# Reading mutations in an antibody against a bacteriocin immunity protein

Our starting design is an antibody Fv with no clearly predicted position on its target, a bacteriocin immunity protein from Ligilactobacillus. Nothing here is assayed: every structure and every effect on binding is a model's prediction.

Target sequence: MEEKITENEIVRESYNFILDSSITDNERKAFINFKNSLGVGTEFSSALLDLSGDLRQIAVKNISKHVGLTPNVSEFYQKIVNYGQIKLNWARGLASYGMLF

Starting design: VH: EVQLVQSGAEVKKPGSSVKVSCKASGGSSSLILISWVRQAPGQGLEWMGVILLQVGVTNYAQKFQGRVTITADESTSTAYMELSSLRSEDTAVYYCARRKKPGESNRSLAYWGQGTLVTVSS VL: NFMLTQPHSVSESPGKTVTISCTRSSGSFGSYGVQWYQQRPGSAPTTVIYDNSKRPSGVPDRFSGSIDSSSNSASLTISGLKTEDEADYYCQSYGSGGVTMVFGGGTKLTVL

In silico complex, binder last:
């Protein structure tokens, strides 16, 4: 069983991605948006759902190019999918494209 | 067509501060990560820190933590590096540099400014 | 918190092959890899190898790079040496999180 990631760890890892040399601009923008949402007082579960949706949208957009999310972002995405309040029926889409993980 | 143009050479006294500018031009509207790298005479390259120009988020090398401040002005596409409490050992050429478009596998610093010589002497 | 160690200097004759090593003191090169820069006197560095072994457009195929995980080292290899290859060479890698950069101490290549 994988260790469950905490809210504080999610925030810290998300902020580190903003300066990460390995991720794409679209991925970076998603993390910047997450930071800004928390900065203006958006509730954590709502901000996290938005981040998860943004990353899913990036992955879907990249399917025709067979690229997916970058490996580190893909790993992080898996951690946050199982966190609480994410209610999108999106796991079916990612599993169907397999290459994103 | 990406260009990084830095401010001119400076002569400073020990204990003072220097602020070097780096104006980015050309390229697309992508997010810009600007690194600062210095090179003392006859010495190697030393990374000082990085800024995401459009957001102002920074990270500094531990050696310079507390003495370096990197800032940006998005409206002019300019990054600034300020180094305080200057010593003779801070005499160096200071470069700004950036990667090619983020999202490519090329993680090298592909674009470099011309360098700014900062001389610290009494 | 790691260092990249390079030999101070290497030399070789035109037409021959030279290898410049870059040893990482702790941790692995990981997914961020190693980059190699060439610097001539009075000029800013230019990239000759990125992501362990890839060449930017315009860099001759006689420049090659590799990683050896067992010795935790990277190598820049220049075959068919030319006098214009005489320069300082730096390896560079990233710390954890892919944010901090570390440069090797540099290697002066002399082509005799």
């Amino acid at each position: 069983m994988e260790e469950k990631i905490t809210e504080n760890e999610i925030v810290r890892e998300s902020y580190n991605f903003i300066l990460d040399s390995s991720i794409t601009d679209n991925e970076r923008k998603a993390f910047i948006n997450f930071k800004n949402s928390l900065g203006v007082g958006t509730e954590f579960s709502s901000a996290l759902l938005d981040l998860s949706g943004d990353l899913r949208q990036i992955a879907v957009k990249n399917i025709s190019k067979h690229v997916g999310l970058t490996p580190n972002v893909s790993e992080f995405y898996q951690k946050i999918v199982n966190y609480g309040q994410i209610k999108l029926n999106w796991a079916r889409g990612l599993a169907s494209y397999g290459m994103l993980f | 067509e990406v260009q990084l143009v830095q401010s001119g050479a400076e002569v400073k006294k020990p204990g003072s501060s220097v602020k070097v500018s780096c104006k980015a031009s050309g390229g697309s509207s992508s997010l810009i990560l600007i690194s600062w790298v210095r090179q003392a005479p006859g010495q190697g390259l030393e990374w000082m820190g990085v800024i995401l120009l459009q957001v102002g988020v920074t990270n500094y090398a531990q050696k310079f933590q507390g003495r370096v401040t990197i800032t940006a002005d998005e409206s002019t596409s300019t990054a600034y590096m300020e180094l305080s409490s200057l010593r003779s050992e801070d005499t160096a050429v200071y470069y700004c540099a950036r990667r090619k478009k983020p999202g490519e596998s090329n993680r090298s610093l592909a674009y470099w400014g011309q360098g700014t010589l900062v001389t610290v002497s009494s | 918190n790691f260092m990249l160690t390079q030999p101070h200097s290497v030399s070789e004759s035109p037409g021959k092959t030279v290898t410049i090593s870059c040893t990482r003191s702790s941790g692995s090169f990981g997914s961020y890899g190693v980059q190699w820069y060439q610097q001539r006197p009075g000029s800013a560095p230019t990239t000759v190898i990125y992501d362990n072994s890839k060449r930017p457009s315009g860099v001759p195929d006689r420049f090659s790079g590799s990683i050896d995980s067992s010795s935790n080292s990277a190598s820049l290899t220049i075959s068919g040496l030319k006098t214009e290859d005489e320069a300082d060479y730096y390896c560079q890698s990233y710390g954890s999180g892919g944010v901090t950069m570390v440069f090797g101490g540099g290697t002066k290549l002399t082509v005799l």

The prefixes H: and L: mark the antibody's heavy and light chains, and target residues have no prefix. Numbering is sequential along each chain, with no antibody scheme applied. Each design is made from, and compared with, the best one so far, called the reference.

## H:L52N

Problem: H:L52 lies in CDR-H2, with no contacts we can assign. Does a polar asparagine here strengthen predicted binding?

Solution: No, predicted binding gets weaker. The pose stays uncertain, so we can only guess that the hydrophobic surface of leucine is useful.

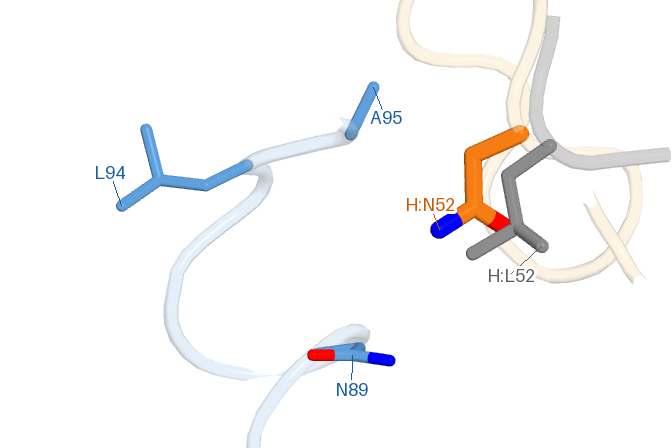
H:L52N, with the old binder laid onto the new pose, shows the old side chain in gray, the new one in orange and target N89, L94 and A95 in blue. Only one of the repeated predictions is pictured each time, with dashes for its possible hydrogen bonds; the discussion ignores those that don't recur across predictions.

## H:L52F

Problem: The same leucine becomes a larger, aromatic phenylalanine. In which direction does modelled binding move?

Solution: Downward: modelled binding deteriorates. There is again no dependable pose, but hydrophobic character alone seems insufficient here.

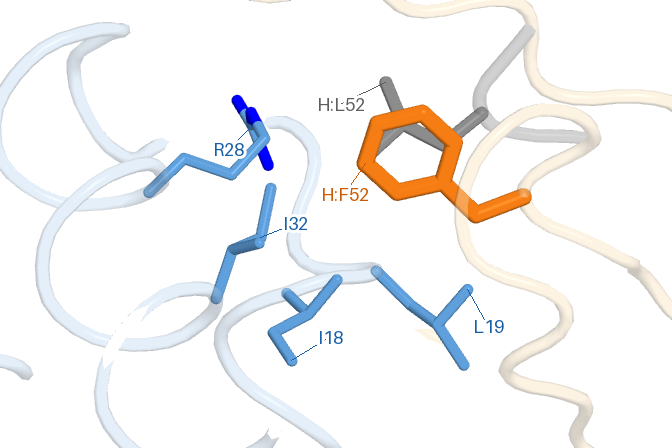
H:L52F is shown with target I18, L19, R28 and I32.

## H:V55F

Problem: H:V55, also in CDR-H2, has no established partner. Should we expect phenylalanine to boost binding?

Solution: No, expect a decline. The ring may be too bulky, though the complex is too uncertain to show it.

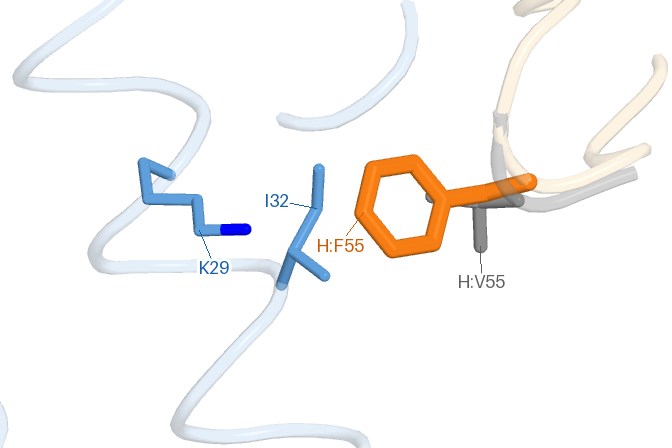
H:V55F is shown with target K29 and I32.

## H:L52V

Problem: Does shortening H:L52 to a beta-branched valine strengthen predicted binding?

Solution: No, it is predicted to weaken, and the placement remains unresolved. Since asparagine, phenylalanine and valine all fall short, both the shape and the hydrophobicity of leucine may matter.

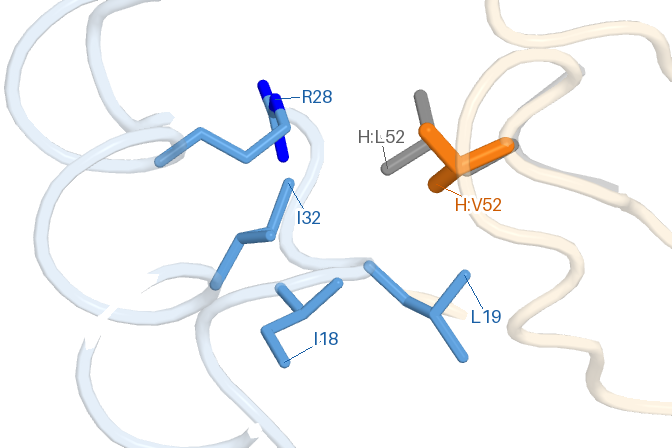
H:L52V is shown with target I18, L19, R28 and I32.

## L:V99M

Problem: L:V99 in CDR-L3, whose partners are undefined, becomes a longer, flexible methionine. Which way does computed binding go?

Solution: Downward: computed binding worsens. No trustworthy contacts are available to explain why.

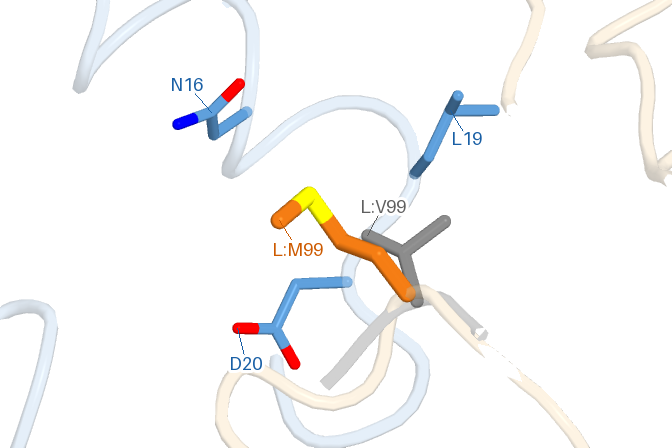
L:V99M is shown with target N16, L19 and D20.

## L:G98I

Problem: Neighbouring L:G98 also lacks assignable contacts. Should we expect a boost from isoleucine?

Solution: No, a decline is likely. The antibody still finds no settled position; perhaps a branched, nonpolar side chain suits this part of the loop poorly.

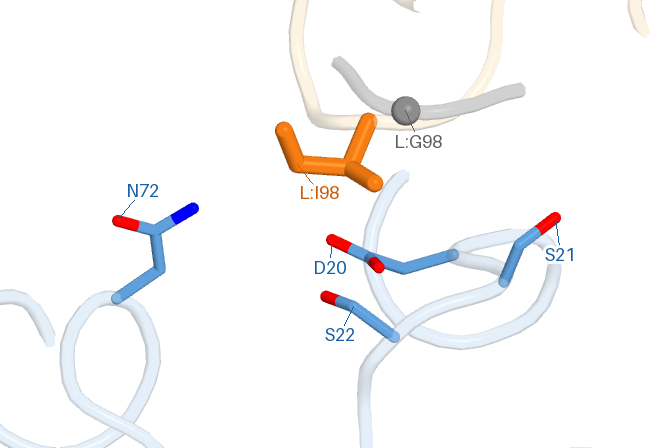
L:G98I is shown with target D20, S21, S22 and N72.

## L:G97N

Problem: L:G97 is another CDR-L3 glycine without a known partner. Does asparagine strengthen predicted binding?

Solution: Yes, predicted binding strengthens greatly, and this design becomes the reference. The complex now has a well-defined pose, in which L:N97 just grazes N16 and D20. Such light contact hardly explains the gain, so replacing a flexible glycine may act by steadying the loop.

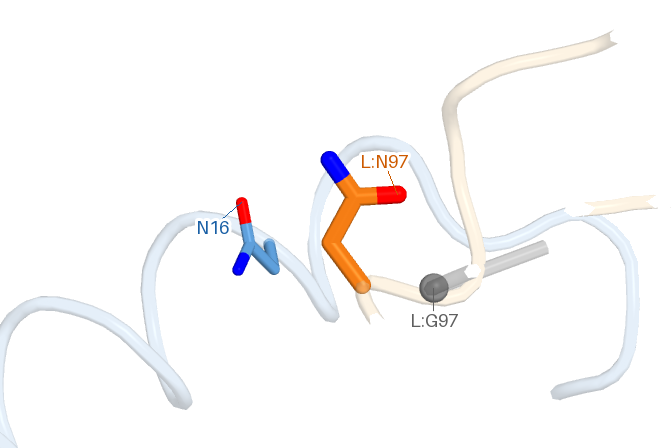
L:G97N is shown with target N16.

## H:R107Q

Problem: H:R107 in CDR-H3 rests against S21 and S22. With glutamine there, what is the direction of any predicted change?

Solution: Downward: predicted binding deteriorates. H:Q107 keeps the contact with S22 but loses S21, suggesting that the reach of arginine helps it cover this target loop.

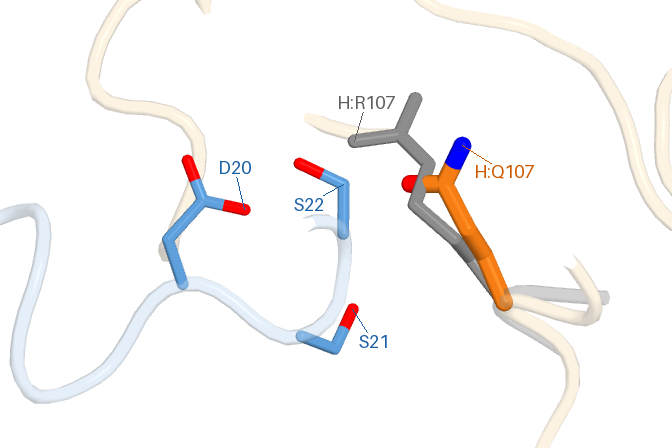
H:R107Q is shown with target D20, S21 and S22.

## H:V50I

Problem: H:V50 in CDR-H2 sits against L19. Should we expect isoleucine, one carbon larger, to boost binding?

Solution: No, expect little change, and the reference keeps valine. H:I50 meets the same L19, so either aliphatic side chain apparently serves.

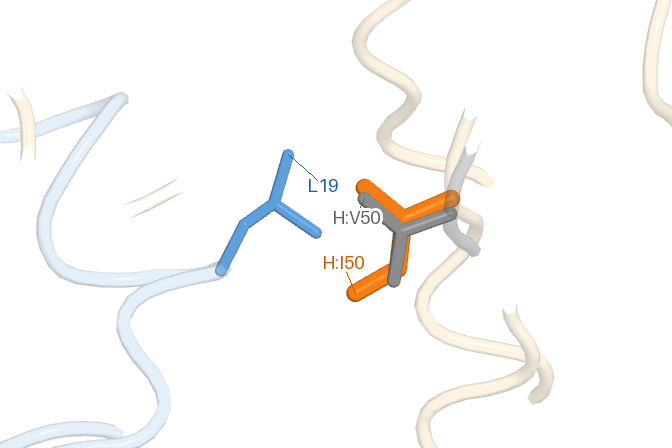
H:V50I is shown with target L19.

## H:L52Q

Problem: In the present reference, H:L52 lies against R28 and I32 on a target helix. Does glutamine strengthen modelled binding?

Solution: No, modelled binding gets far weaker, and the pose becomes unreliable. A polar amide is probably a poor match for I32 and the hydrocarbon stem of R28. This agrees with the earlier mutations here, which point to a nonpolar side chain of leucine's shape.

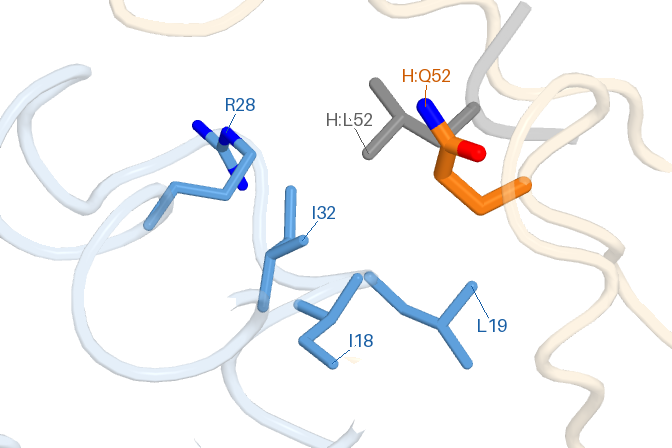
H:L52Q is shown with target I18, L19, R28 and I32.

## H:I51K

Problem: H:I51 in CDR-H2 only brushes L19. Which way does lysine move computed binding?

Solution: Sharply downward: computed binding falls and the defined pose is lost. So faint a contact cannot readily account for that. The isoleucine may instead support CDR-H2 from within, where a charge would be hard to accommodate.

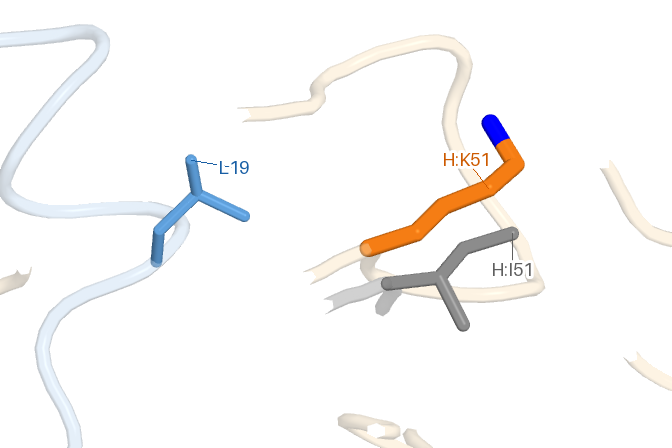
H:I51K is shown with target L19.

## H:L31G

Problem: H:L31 in CDR-H1 leans on D25, R28 and K29, and its backbone hydrogen-bonds to D25. Should we expect glycine to boost binding?

Solution: No, expect a steep decline, with the antibody no longer reliably placed. Removing the side chain probably costs the packing along this helix and may also loosen the loop.

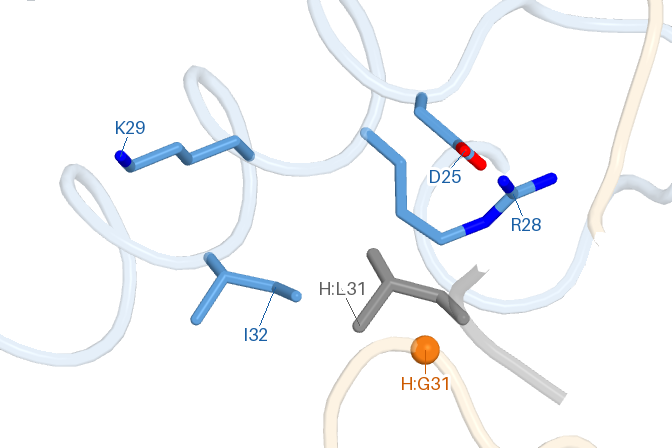
H:L31G is shown with target D25, R28, K29 and I32.

## H:V55L

Problem: H:V55 now touches I32. Does the longer leucine strengthen predicted binding?

Solution: No, predicted binding gets much weaker. H:L55 still reaches I32, but H:L52 loses R28 and I32, and H:V57 loses K35. Extra bulk seems to prop the neighbours away from the target, which could also explain the result with phenylalanine.

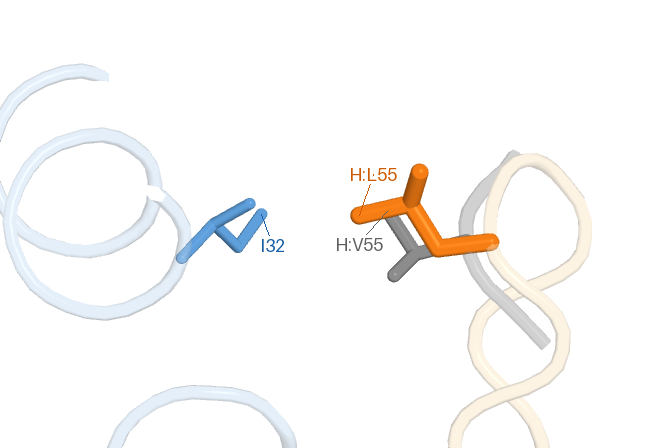
H:V55L is shown with target I32.

## H:G103E

Problem: H:G103 in CDR-H3 shares a main-chain hydrogen bond with I23. For the glutamate variant, in which direction does modelled binding move?

Solution: Upward: modelled binding improves, and H:G103E joins L:G97N in the reference. The hydrogen bond disappears and H:E103 finds no lasting partner, so the contacts do not explain the gain. A change in the loop's preferred shape is one possibility.

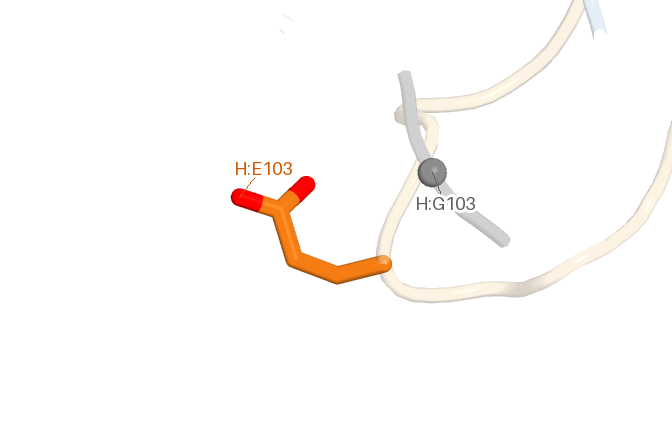
H:G103E is shown with the old binder laid onto the new pose and no target residue close enough to draw.

## L:G98N

Problem: L:G98 now makes glancing contact with D20 and S21. Should we expect asparagine to boost binding?

Solution: Yes, a boost is predicted, and this mutation also enters the reference. L:N98 nestles against D20 and S22 and uses its backbone to hydrogen-bond with S21, including the serine's main chain.

Elsewhere, L:Y94 gains contact with S21, and L:N97 gains a backbone hydrogen bond to N16. H:R99 trades its packing against S21 and its salt bridge with D25 for a hydrogen bond to the S21 backbone, while H:L31 loses its hydrogen bond to D25. A small amide plausibly suits this polar loop better than isoleucine, although L:G98I belongs to a different background.

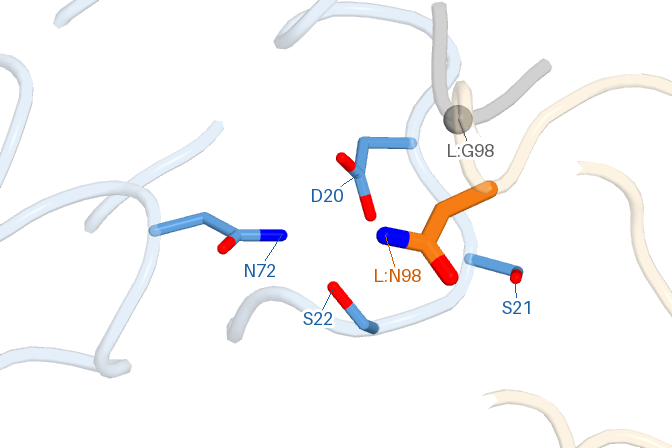
L:G98N is shown with target D20, S21, S22 and N72.

## H:L31N

Problem: H:L31 now spans D25, R28, K29 and I32. Does asparagine, similar in size but polar, strengthen computed binding?

Solution: No, computed binding weakens. H:N31 retains D25 and R28 but lets go of K29 and I32. Together with the glycine result, this suggests that the helix favors a substantial nonpolar side chain here.

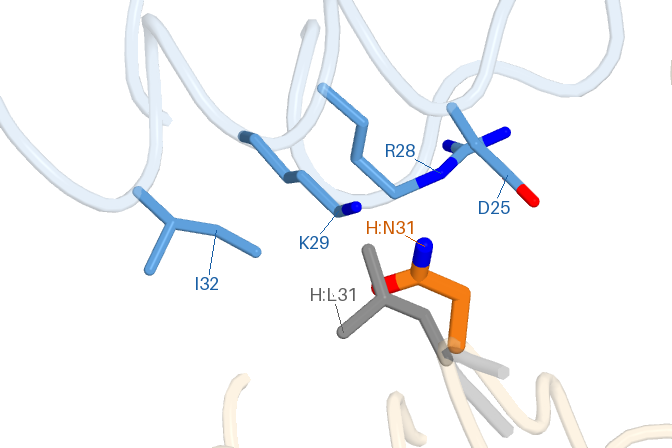
H:L31N is shown with target D25, R28, K29 and I32.

## H:R99Y

Problem: H:R99 in CDR-H3 hydrogen-bonds to the S21 backbone and sits near R28, another positive charge. Which way does tyrosine move predicted binding?

Solution: Neither way: predicted binding stays about the same, and the reference keeps arginine. H:Y99 and H:L33 now touch S21, and H:P102 shifts from D25 to I23 and T24. Meanwhile, S21 loses its hydrogen bond from H:R107 and its contact with L:Y94. These losses may offset the new packing and the relief of charge repulsion.

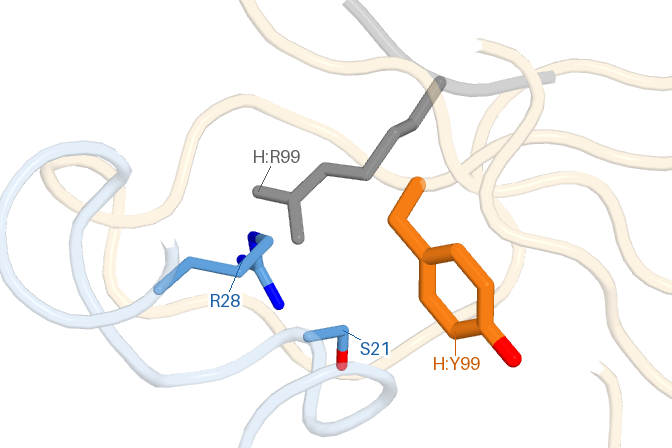
H:R99Y is shown with target S21 and R28.

## L:G97N, H:G103E and L:G98N together

The best design of the series carries these three mutations. It ranks far above the start, and its interface is predicted with confidence.

Final design: VH: EVQLVQSGAEVKKPGSSVKVSCKASGGSSSLILISWVRQAPGQGLEWMGVILLQVGVTNYAQKFQGRVTITADESTSTAYMELSSLRSEDTAVYYCARRKKPEESNRSLAYWGQGTLVTVSS VL: NFMLTQPHSVSESPGKTVTISCTRSSGSFGSYGVQWYQQRPGSAPTTVIYDNSKRPSGVPDRFSGSIDSSSNSASLTISGLKTEDEADYYCQSYGSNNVTMVFGGGTKLTVL

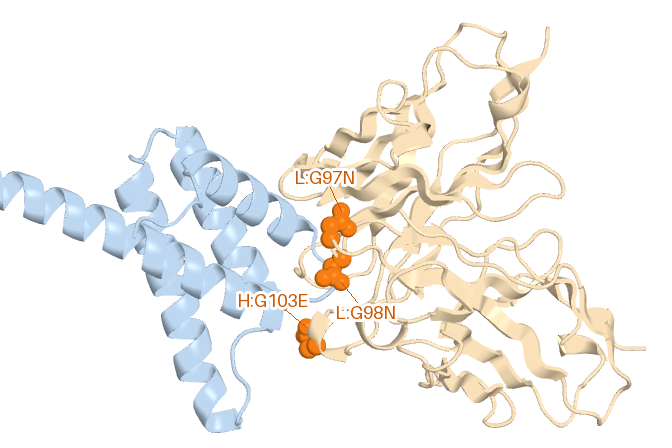
The whole final complex shows the target in pale blue, the binder in pale orange and the side chains of L:G97N, H:G103E and L:G98N as orange spheres.

## What does this target want from a binder?

The predictions favor closely fitted aliphatic side chains over the target's helices. H:L31 covers D25, R28, K29 and I32, while H:L52 bridges I18 and I32, and leucine beats every alternative tried at both. H:V55, against I32 and K35, does best as a compact valine. H:V57 meets I18, L19 and K35, and H:L33, H:V50 and L:V99 also gather on L19, with isoleucine tolerated in place of H:V50.

Around N16 and the loop from D20 to S22, the predictions favor polar partners: asparagines at L:N97 and L:N98, and the long H:R107 reaching S21. Tyrosine can stand in for H:R99. H:E103 is preferred to glycine despite ending up near the like-charged D25, for reasons the contacts leave open.

The predictions argue against polar replacements for H:L31 or H:L52, stripping away the H:L31 side chain, resizing H:L52, enlarging H:V55 and putting lysine in place of H:I51. L:G98I and L:V99M are also disfavored, though only tested on the poorly placed starting design.